Mutating an antibody Fv against a DUF5678 protein

The target is a DUF5678 domain-containing protein from Candidatus Dojkabacteria. Its site, formed mostly by helices and loops, combines a hydrophobic patch with many acidic side chains.

Target sequence: MYHAIILENSLTDPDSFLEEYVPFAIKHLTDSGWIVQGVEVKDSEIDAFTAALQEQMQQGPWYNHMYNESGELTIVFKDRIYRVETPDDIMPVWEYAKELNIPEEQLQFEPASFEEEEEFFTNGSAD

Starting Fv: VH: QVQLVQSGAEVKKPGASVKVSCKASGYTFTSHNIHWVRQAPGQGLEWMGEINVRKDKTNYNEKFKSRVTMTRDTSTSTVYMELSSLRSEDTAVYYCARTQKLWKFDLWGQGTTVTVSS VL: DIQMTQSPSSLSASVGDRVTITCRASQGVAIFLAWYQQKPGKAPKLLIYSASKLHTGVPSRFSGSGSGTDFTFTISSLQPEDIATYYCQQTFTSHQTFGQGTKLEIK

Here is the predicted structure of the unmutated complex.
């Protein structure tokens, strides 16, 4: 089972793309007005989901991410996908994000595990 | 209750080996890596290595690589660290710690004191 | 290996003081830096991760900042229970390393 953390503002048509999913959590970022949704994706569907997600992403300084029960982290940019299993895998992601001018504070990839979800989403605003 | 419980104190002679256990409870054992960190008396923290519990893969600090072995038993939710060819400099408290991904050691065992003396 | 250097190695401060500890990495570690508190005879306790994020249950008087090579840990108003040794840790590489520690005493 995968959990995908989707920033609605990164997608060209978030309502259409997310229509078939019931989010397990939603966080409204009050400072920006951005909306982050957590959605659950079966292992058998993750490759198709990831490809569709990347296709729906806008060009620009955007990423979305997902993780599974084994702690594998996947980071999806419009033009690149990175898999992060160890700390050494992070450097290429950081370098590419700098090329996109993504602010450093957005490169924390939170939540990055099932345990982190409760803290991340329970500290959120009402939607 | 989420916890890591380590085996008791050990007294060893130079040249012997020690095997310290770390039993996990209250979480899915195979969803996290376990790291080993030691602390000599009056000194700081020294990372010894890690084991990926799910994949049964290890990564050791080069300083210890020839003498350390980390293993796990998924049936008992236990990780082991064995250090061989002990020297007096190996006298320390040995901690196991769980990492949540790449960012933090959020759960630590209580520590196991190993004393190496002639 | 990435060496982590803390300053100062020890300090003494009064209750209510603002305390600042620094940590310098020998090469860039982005934001992958954690801070731990260790009391005598106890295991380390996580306070801060990702340079600036408070771990669950940690009082808001603790904070962290920085990125790259230079990091700062701050206690905004020192409390008696904050007597401890504090360690930074880089988590950027698989071979993780700790600072040498900063012993904090209250006077």
């Amino acid at each position: 089972m995968y959990h995908a953390i989707i920033l609605e503002n990164s997608l060209t048509d978030p309502d259409s793309f997310l229509e078939e999913y019931v989010p397990f959590a939603i966080k409204h970022l009050t400072d920006s007005g951005w909306i982050v949704q957590g959605v659950e994706v079966k292992d058998s569907e993750i490759d198709a989901f990831t490809a569709a997600l990347q296709e729906q992403m806008q060009q620009g300084p955007w990423y979305n991410h997902m993780y599974n029960e084994s702690g594998e982290l996947t980071i999806v940019f419009k033009d690149r996908i990175y898999r992060v299993e160890t700390p050494d895998d992070i450097m290429p992601v950081w370098e590419y994000a700098k090329e996109l001018n993504i602010p450093e504070e957005q490169l924390q990839f939170e939540p990055a595990s099932f345990e982190e979800e409760e803290e991340f989403f329970t500290n959120g605003s009402a939607d | 209750q989420v916890q890591l419980v380590q085996s008791g104190a050990e007294v060893k002679k130079p040249g012997a080996s020690v095997k310290v256990s770390c039993k996990a409870s209250g979480y899915t054992f195979t969803s996290h890596n376990i790291h080993w960190v030691r602390q000599a008396p009056g000194q700081g923290l020294e990372w010894m290595g890690e084991i990926n519990v799910r994949k049964d893969k290890t990564n050791y600090n080069e300083k210890f690589k020839s003498r350390v072995t980390m293993t796990r038993d998924t049936s008992t939710s236990t990780v082991y660290m064995e250090l061989s060819s002990l020297r007096s400099e190996d006298t320390a408290v040995y901690y196991c710690a769980r990492t949540q991904k790449l960012w933090k050691f959020d759960l630590w065992g209580q520590g196991t004191t190993v004393t190496v003396s002639s | 290996d990435i060496q982590m250097t803390q300053s100062p190695s020890s300090l003494s401060a009064s209750v209510g003081d603002r305390v600042t500890i620094t940590c310098r990495a020998s090469q860039g570690v982005a934001i992958f830096l954690a801070w731990y508190q260790q009391k005598p005879g106890k295991a380390p306790k996580l306070l801060i991760y990702s340079a600036s994020k408070l771990h669950t249950g940690v009082p808001s008087r603790f904070s962290g900042s920085g990125s790259g090579t230079d990091f700062t840990f701050t206690i905004s108003s020192l409390q008696p229970e904050d007597i401890a040794t504090y360690y930074c840790q880089q988590t950027f590489t698989s071979h993780q390393t700790f600072g040498q520690g900063t012993k904090l005493e209250i006077k």

Binder residues carry H: or L: for the heavy or light chain and are numbered sequentially along each; target residues have no prefix. All structures, and all gains or losses in binding, are computed rather than measured. Each variant is built on and compared with the baseline, the best design so far.

The first variant is H:Arg54Gln + L:Ala30Met + L:Thr56Asn. Initially, H:Arg54 rests against Ser70, L:Ala30 meets Trp94, and L:Thr56 hydrogen-bonds to Glu119. For this variant, the predicted strength of binding shrinks. No reliable complex emerges to show why, and the starting design remains the baseline.

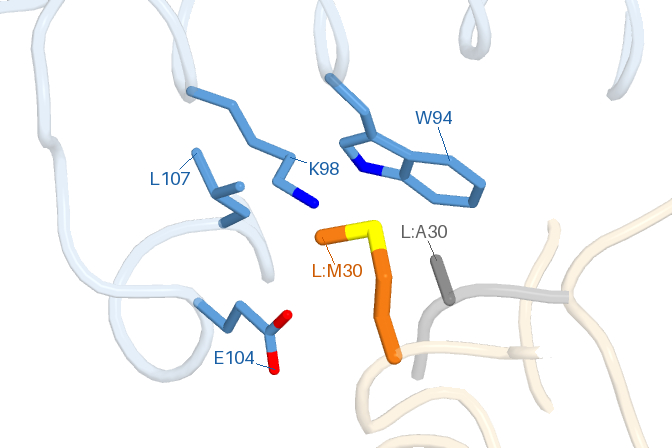
L:Ala30Met near Trp94 and Glu104, with the old side chain gray, the new one orange and target residues blue. Here and below, any dashes link polar atoms that lie close in one sampled model; the text counts only contacts that most of the models share.

H:Arg54Lys + L:Tyr49Phe alters the arginine beside Ser70 and a framework tyrosine that hydrogen-bonds to Glu110. The computed binding verdict is unfavorable. The binder cannot be placed with confidence; losing the tyrosine hydroxyl may matter, but the two mutations are not separated.

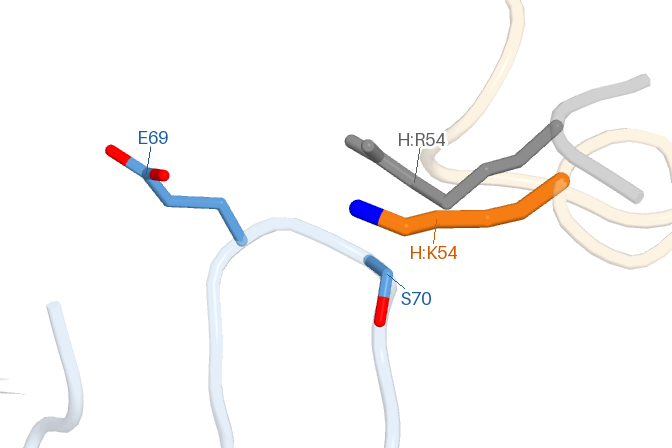
H:Arg54Lys beside Glu69 and Ser70.

In H:Ser31Asn + H:Lys101Ala, the original serine grazes Glu69, while the lysine, in CDR-H3, lies against Gly71 and Ala112. After these mutations, the binder is predicted to bind far tighter. H:Asn31 settles against Glu69, and H:Ala101 adds Leu73 to the lysine's partners. Neighboring H:Gln100 now hydrogen-bonds to the Glu69 backbone and contacts Ser70 and Gly71, although contacts with Pro87 and Phe109 and the L:Tyr49 bond to Glu110 disappear. Removing a long side chain may let the loop seat differently. Both mutations enter the baseline.

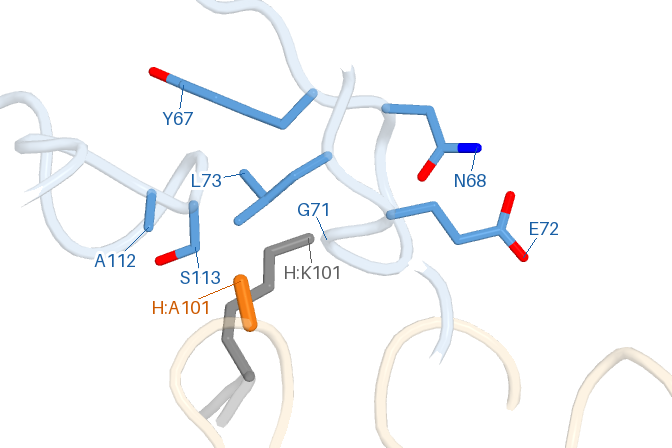
H:Lys101Ala among Gly71, Leu73 and Ala112.

H:Arg54Pro + L:Tyr49Phe replaces two residues now at the margins, the arginine brushing Glu69 and Ser70 and the tyrosine brushing Glu110. Checked in silico, it looks like a downgrade. H:Pro54 contacts Ser70, L:Phe49 finds no lasting partner, and H:Gln100 loses its hold on Glu69 through Gly71. That indirect loss is a plausible cause.

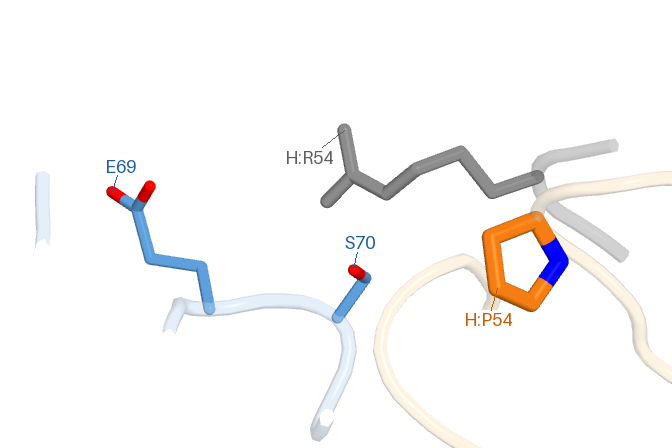
H:Arg54Pro beside Glu69 and Ser70.

H:Asn31Asp + L:Ile31Lys + L:Phe32Ala changes residues touching Glu69, Gln108 and Ile90, respectively. The modelled hold on the target is far looser, and no dependable pose results. Repulsion between aspartate and Glu69 or reduced light-chain packing could contribute.

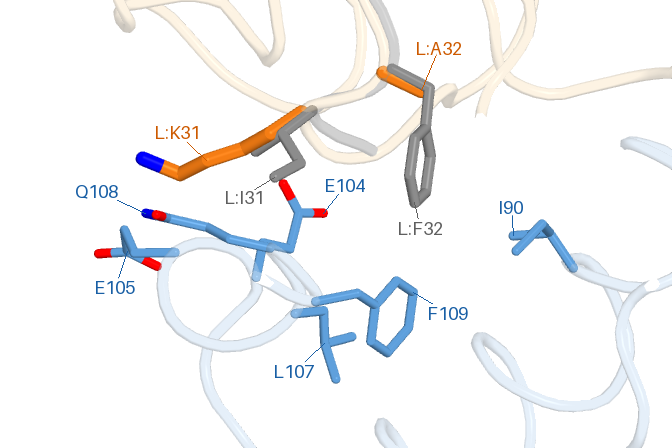
L:Ile31Lys and L:Phe32Ala laid onto the baseline pose near Ile90, Gln108 and Phe109.

H:Arg54Lys + L:Phe32Asn exchanges the arginine skimming Glu69 and Ser70 and the ring lying on Ile90. For this variant, the predicted strength of binding persists, and the baseline stays. H:Lys54 only grazes Ser70, L:Asn32 meets Trp94, and L:Phe92 leaves Ile90. The new contact may offset those lost, so a ring at L:32 does not seem indispensable.

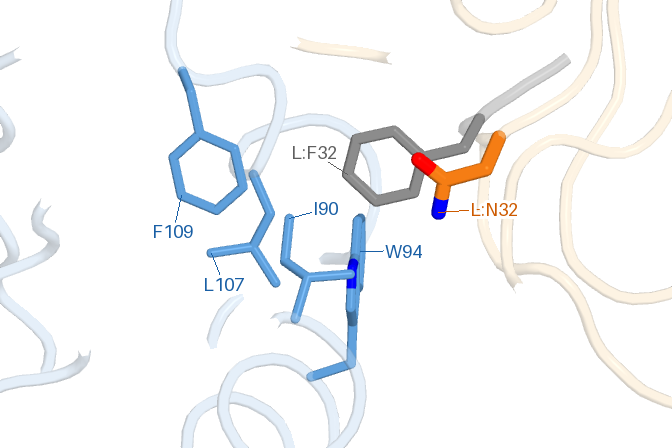
L:Phe32Asn near Ile90, Trp94 and Phe109.

H:Arg54Gln + H:Arg98Lys changes the same marginal arginine and another that forms a salt bridge with Glu115. Here the computed verdict on binding is unfavorable. H:Gln54 hydrogen-bonds to Ser70 and H:Lys98 keeps the bridge, yet H:Gln100 again releases Glu69 through Gly71. A bond gained locally apparently fails to repay contacts lost nearby.

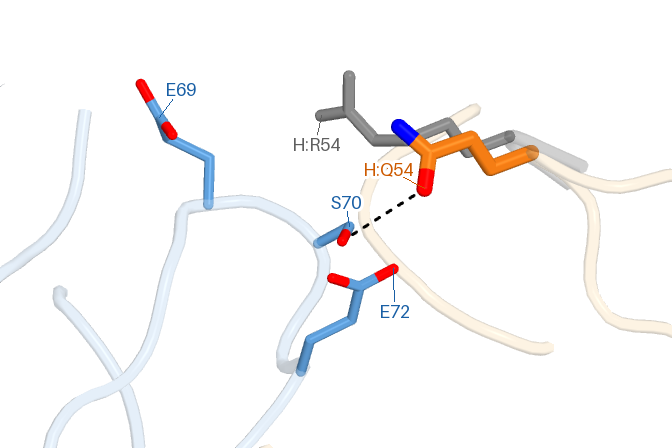
H:Arg54Gln beside Glu69, Ser70 and Glu72.

Next comes H:Leu102His + L:Ala30Leu + L:Lys53Arg. The old leucine touches Ala112, the alanine touches Trp94, and the lysine hydrogen-bonds to Gln108 and forms a salt bridge with Glu110. After these mutations, the binder is expected to bind tighter. H:His102 keeps Ala112 and adds hydrogen bonds to the Gln108 backbone and Glu116. L:Leu30 spans Trp94 and Glu104, while L:Arg53 preserves the lysine's interactions. Histidine's ring nitrogens probably suit these polar surroundings, though no mutation can be credited alone. All three join the baseline.

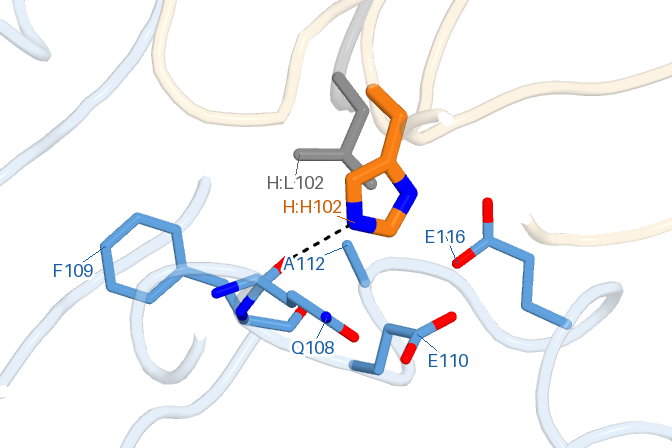
H:Leu102His among Gln108, Ala112 and Glu116.

H:Asn31Thr + H:Gln100Ser alters the asparagine against Glu69 and Ser70 and the glutamine bonded to the Glu69 backbone. In silico, this looks like a step down. H:Thr31 retains only Glu69, and H:Ser100 makes no stable contact. Serine is probably too short to reach the target loop.

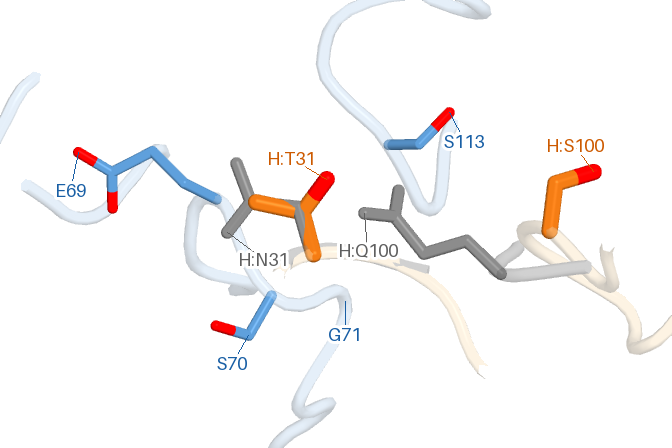
H:Gln100Ser and H:Asn31Thr near Glu69, Ser70 and Gly71.

L:Leu30His + L:Ser94Leu replaces the leucine on Trp94 and Glu104 and a serine that bonds to Asp88 through both backbone and side chain. The predicted effect is a much looser hold. L:His30 keeps Trp94 and hydrogen-bonds to Glu104, but L:Leu94 retains only the backbone bond. Trading a hydroxyl for hydrocarbon beside a carboxylate may be costly, as may added polarity beside Trp94.

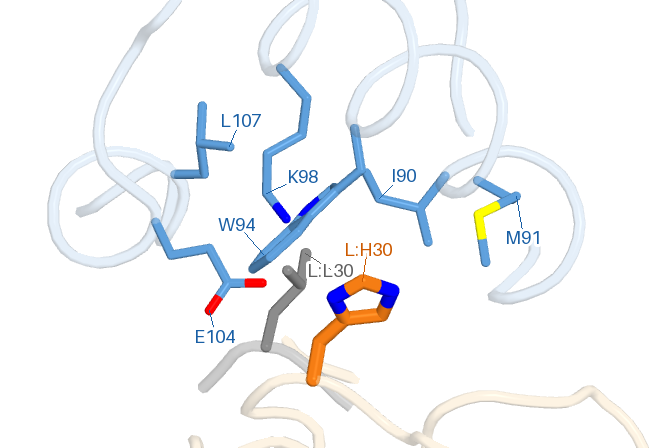
L:Leu30His near Trp94 and Glu104.

L:Arg53Thr + L:Ser94Asp changes the arginine engaging Gln108 and Glu110 and the serine bonded to Asp88. For this variant, the computed strength of binding grows. L:Thr53 gives up the salt bridge and the Gln108 bond but hydrogen-bonds to Glu110. L:Asp94 bonds to Thr86 and the Asp88 backbone while keeping its own backbone bond to Asp88. This network may outweigh the repulsion between the two nearby aspartates. Both mutations are carried forward.

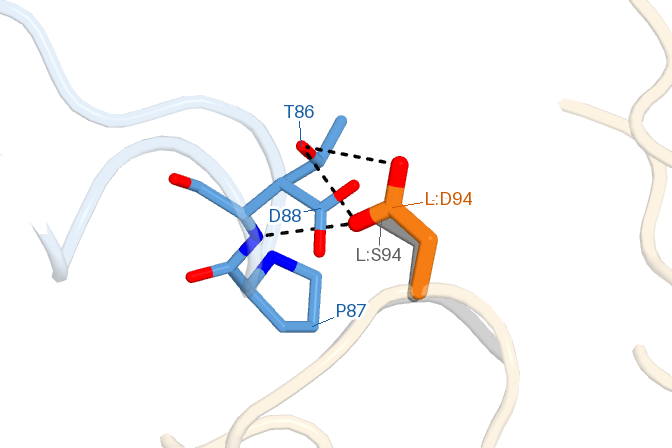
L:Ser94Asp beside Thr86, Pro87 and Asp88.

In H:Thr30Arg + H:Arg98Tyr, the outgoing threonine scarcely reaches Ser70, and the outgoing arginine pairs with Glu115. The predicted binding verdict is strongly unfavorable. No trustworthy pose is available, but tyrosine cannot supply the salt bridge, a likely cost on this acidic surface.

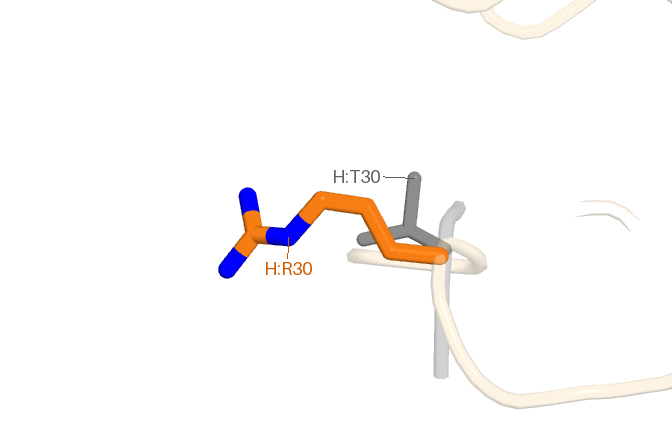
H:Thr30Arg laid onto the baseline pose, with no target residue close enough to draw.

H:Ala101Val + L:Phe92Met affects the alanine now against Ala112 and Ser113 and the ring covering Ile90 and Met91. After these mutations, the binder is expected to bind much more loosely. H:Val101 touches Gly71, Leu73 and Ala112, but H:His102 loses a bond that it makes to the Phe109 backbone in the baseline. L:Met92 keeps only Met91. Branched valine may displace its neighbor, and methionine may cover the hydrophobic patch less well.

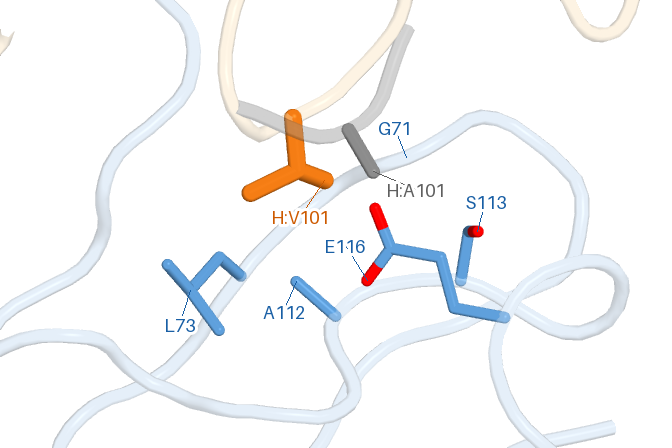
H:Ala101Val among Gly71, Leu73, Ala112 and Ser113.

L:Leu30Phe + L:Phe32Leu changes the leucine on Trp94 and Glu104 and the phenylalanine on Ile90 and Phe109. Checked in silico, it looks like a large downgrade. L:Phe30 keeps the same partners, L:Leu32 shifts to Trp94, H:His102 loses Phe109 and Ala112, and H:Trp103 leaves Ile90. Since asparagine at L:32 makes a similar shift in a neutral variant, the disturbance of CDR-H3 seems the likelier explanation.

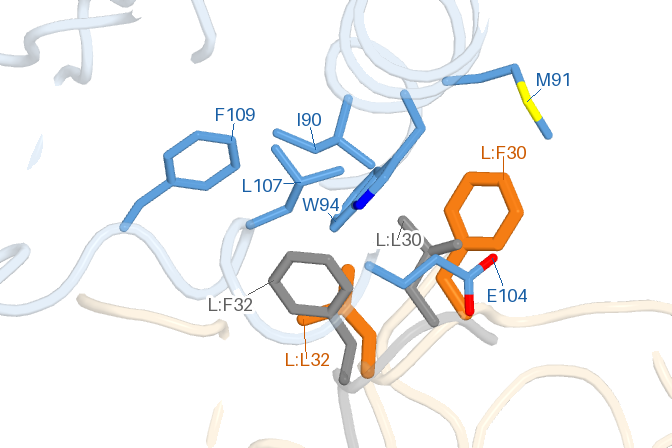
L:Leu30Phe and L:Phe32Leu near Ile90, Trp94, Glu104 and Phe109.

H:Gln100Asn + H:His102Phe replaces two side chains that bond to the target backbone, the glutamine at Glu69 and the histidine at Gln108 and Phe109. The modelled hold becomes far looser, and the binder's placement is uncertain. Asparagine has less reach and phenylalanine lacks ring nitrogens, so both attachments may suffer.

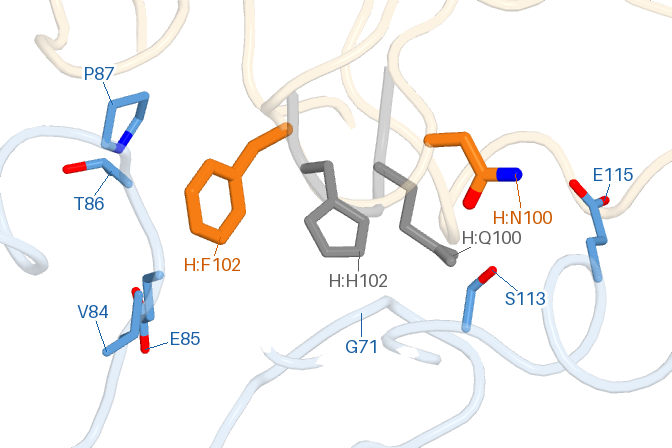
H:His102Phe and H:Gln100Asn laid onto the baseline pose, with Gly71, Val84, Pro87 and Ser113.

The best design overall carries H:Ser31Asn + H:Lys101Ala + H:Leu102His + L:Ala30Leu + L:Lys53Thr + L:Ser94Asp. It has a confidently modelled interface and is predicted to bind far better than the start.

Final Fv: VH: QVQLVQSGAEVKKPGASVKVSCKASGYTFTNHNIHWVRQAPGQGLEWMGEINVRKDKTNYNEKFKSRVTMTRDTSTSTVYMELSSLRSEDTAVYYCARTQAHWKFDLWGQGTTVTVSS VL: DIQMTQSPSSLSASVGDRVTITCRASQGVLIFLAWYQQKPGKAPKLLIYSASTLHTGVPSRFSGSGSGTDFTFTISSLQPEDIATYYCQQTFTDHQTFGQGTKLEIK

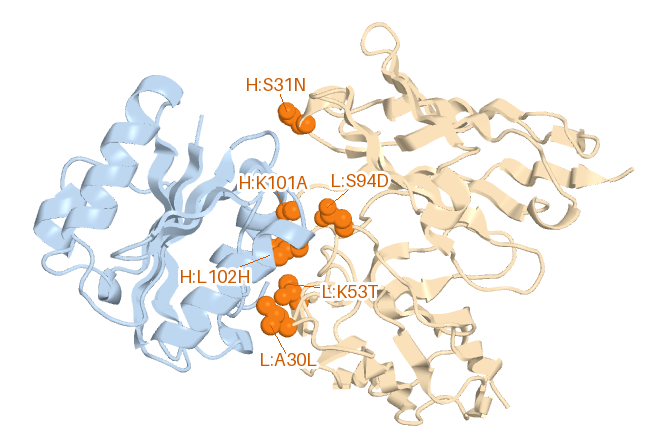
The whole final complex, with the target pale blue, the binder pale orange and side chains that differ from the start as orange spheres.

Against this target, the predictions favor a CDR-H3 that hydrogen-bonds to the target's backbone, with a long amide at H:100 and a polar ring at H:102 flanking a small residue at H:101. H:Asn31 supports the contact with Glu69 and Ser70. The hydrophobic patch around Ile90 takes the aromatic H:Trp103, L:Phe92 and, less strictly, L:Phe32, with leucine at L:30 against Trp94. Positive charges at H:55, H:98 and H:104 pair with Glu85, Glu115 and Glu116, while short hydrogen-bonding side chains suit L:53 and L:94.

The predictions discourage shortening H:100, enlarging H:101, and placing hydrophobic side chains at H:102 or L:94, and no variant replacing H:Arg54 improves on its baseline. Because the mutations come in groups, these preferences remain inferences. Together they suggest that, even on this acidic site, well-placed hydrogen bonds can count for more than extra positive charge.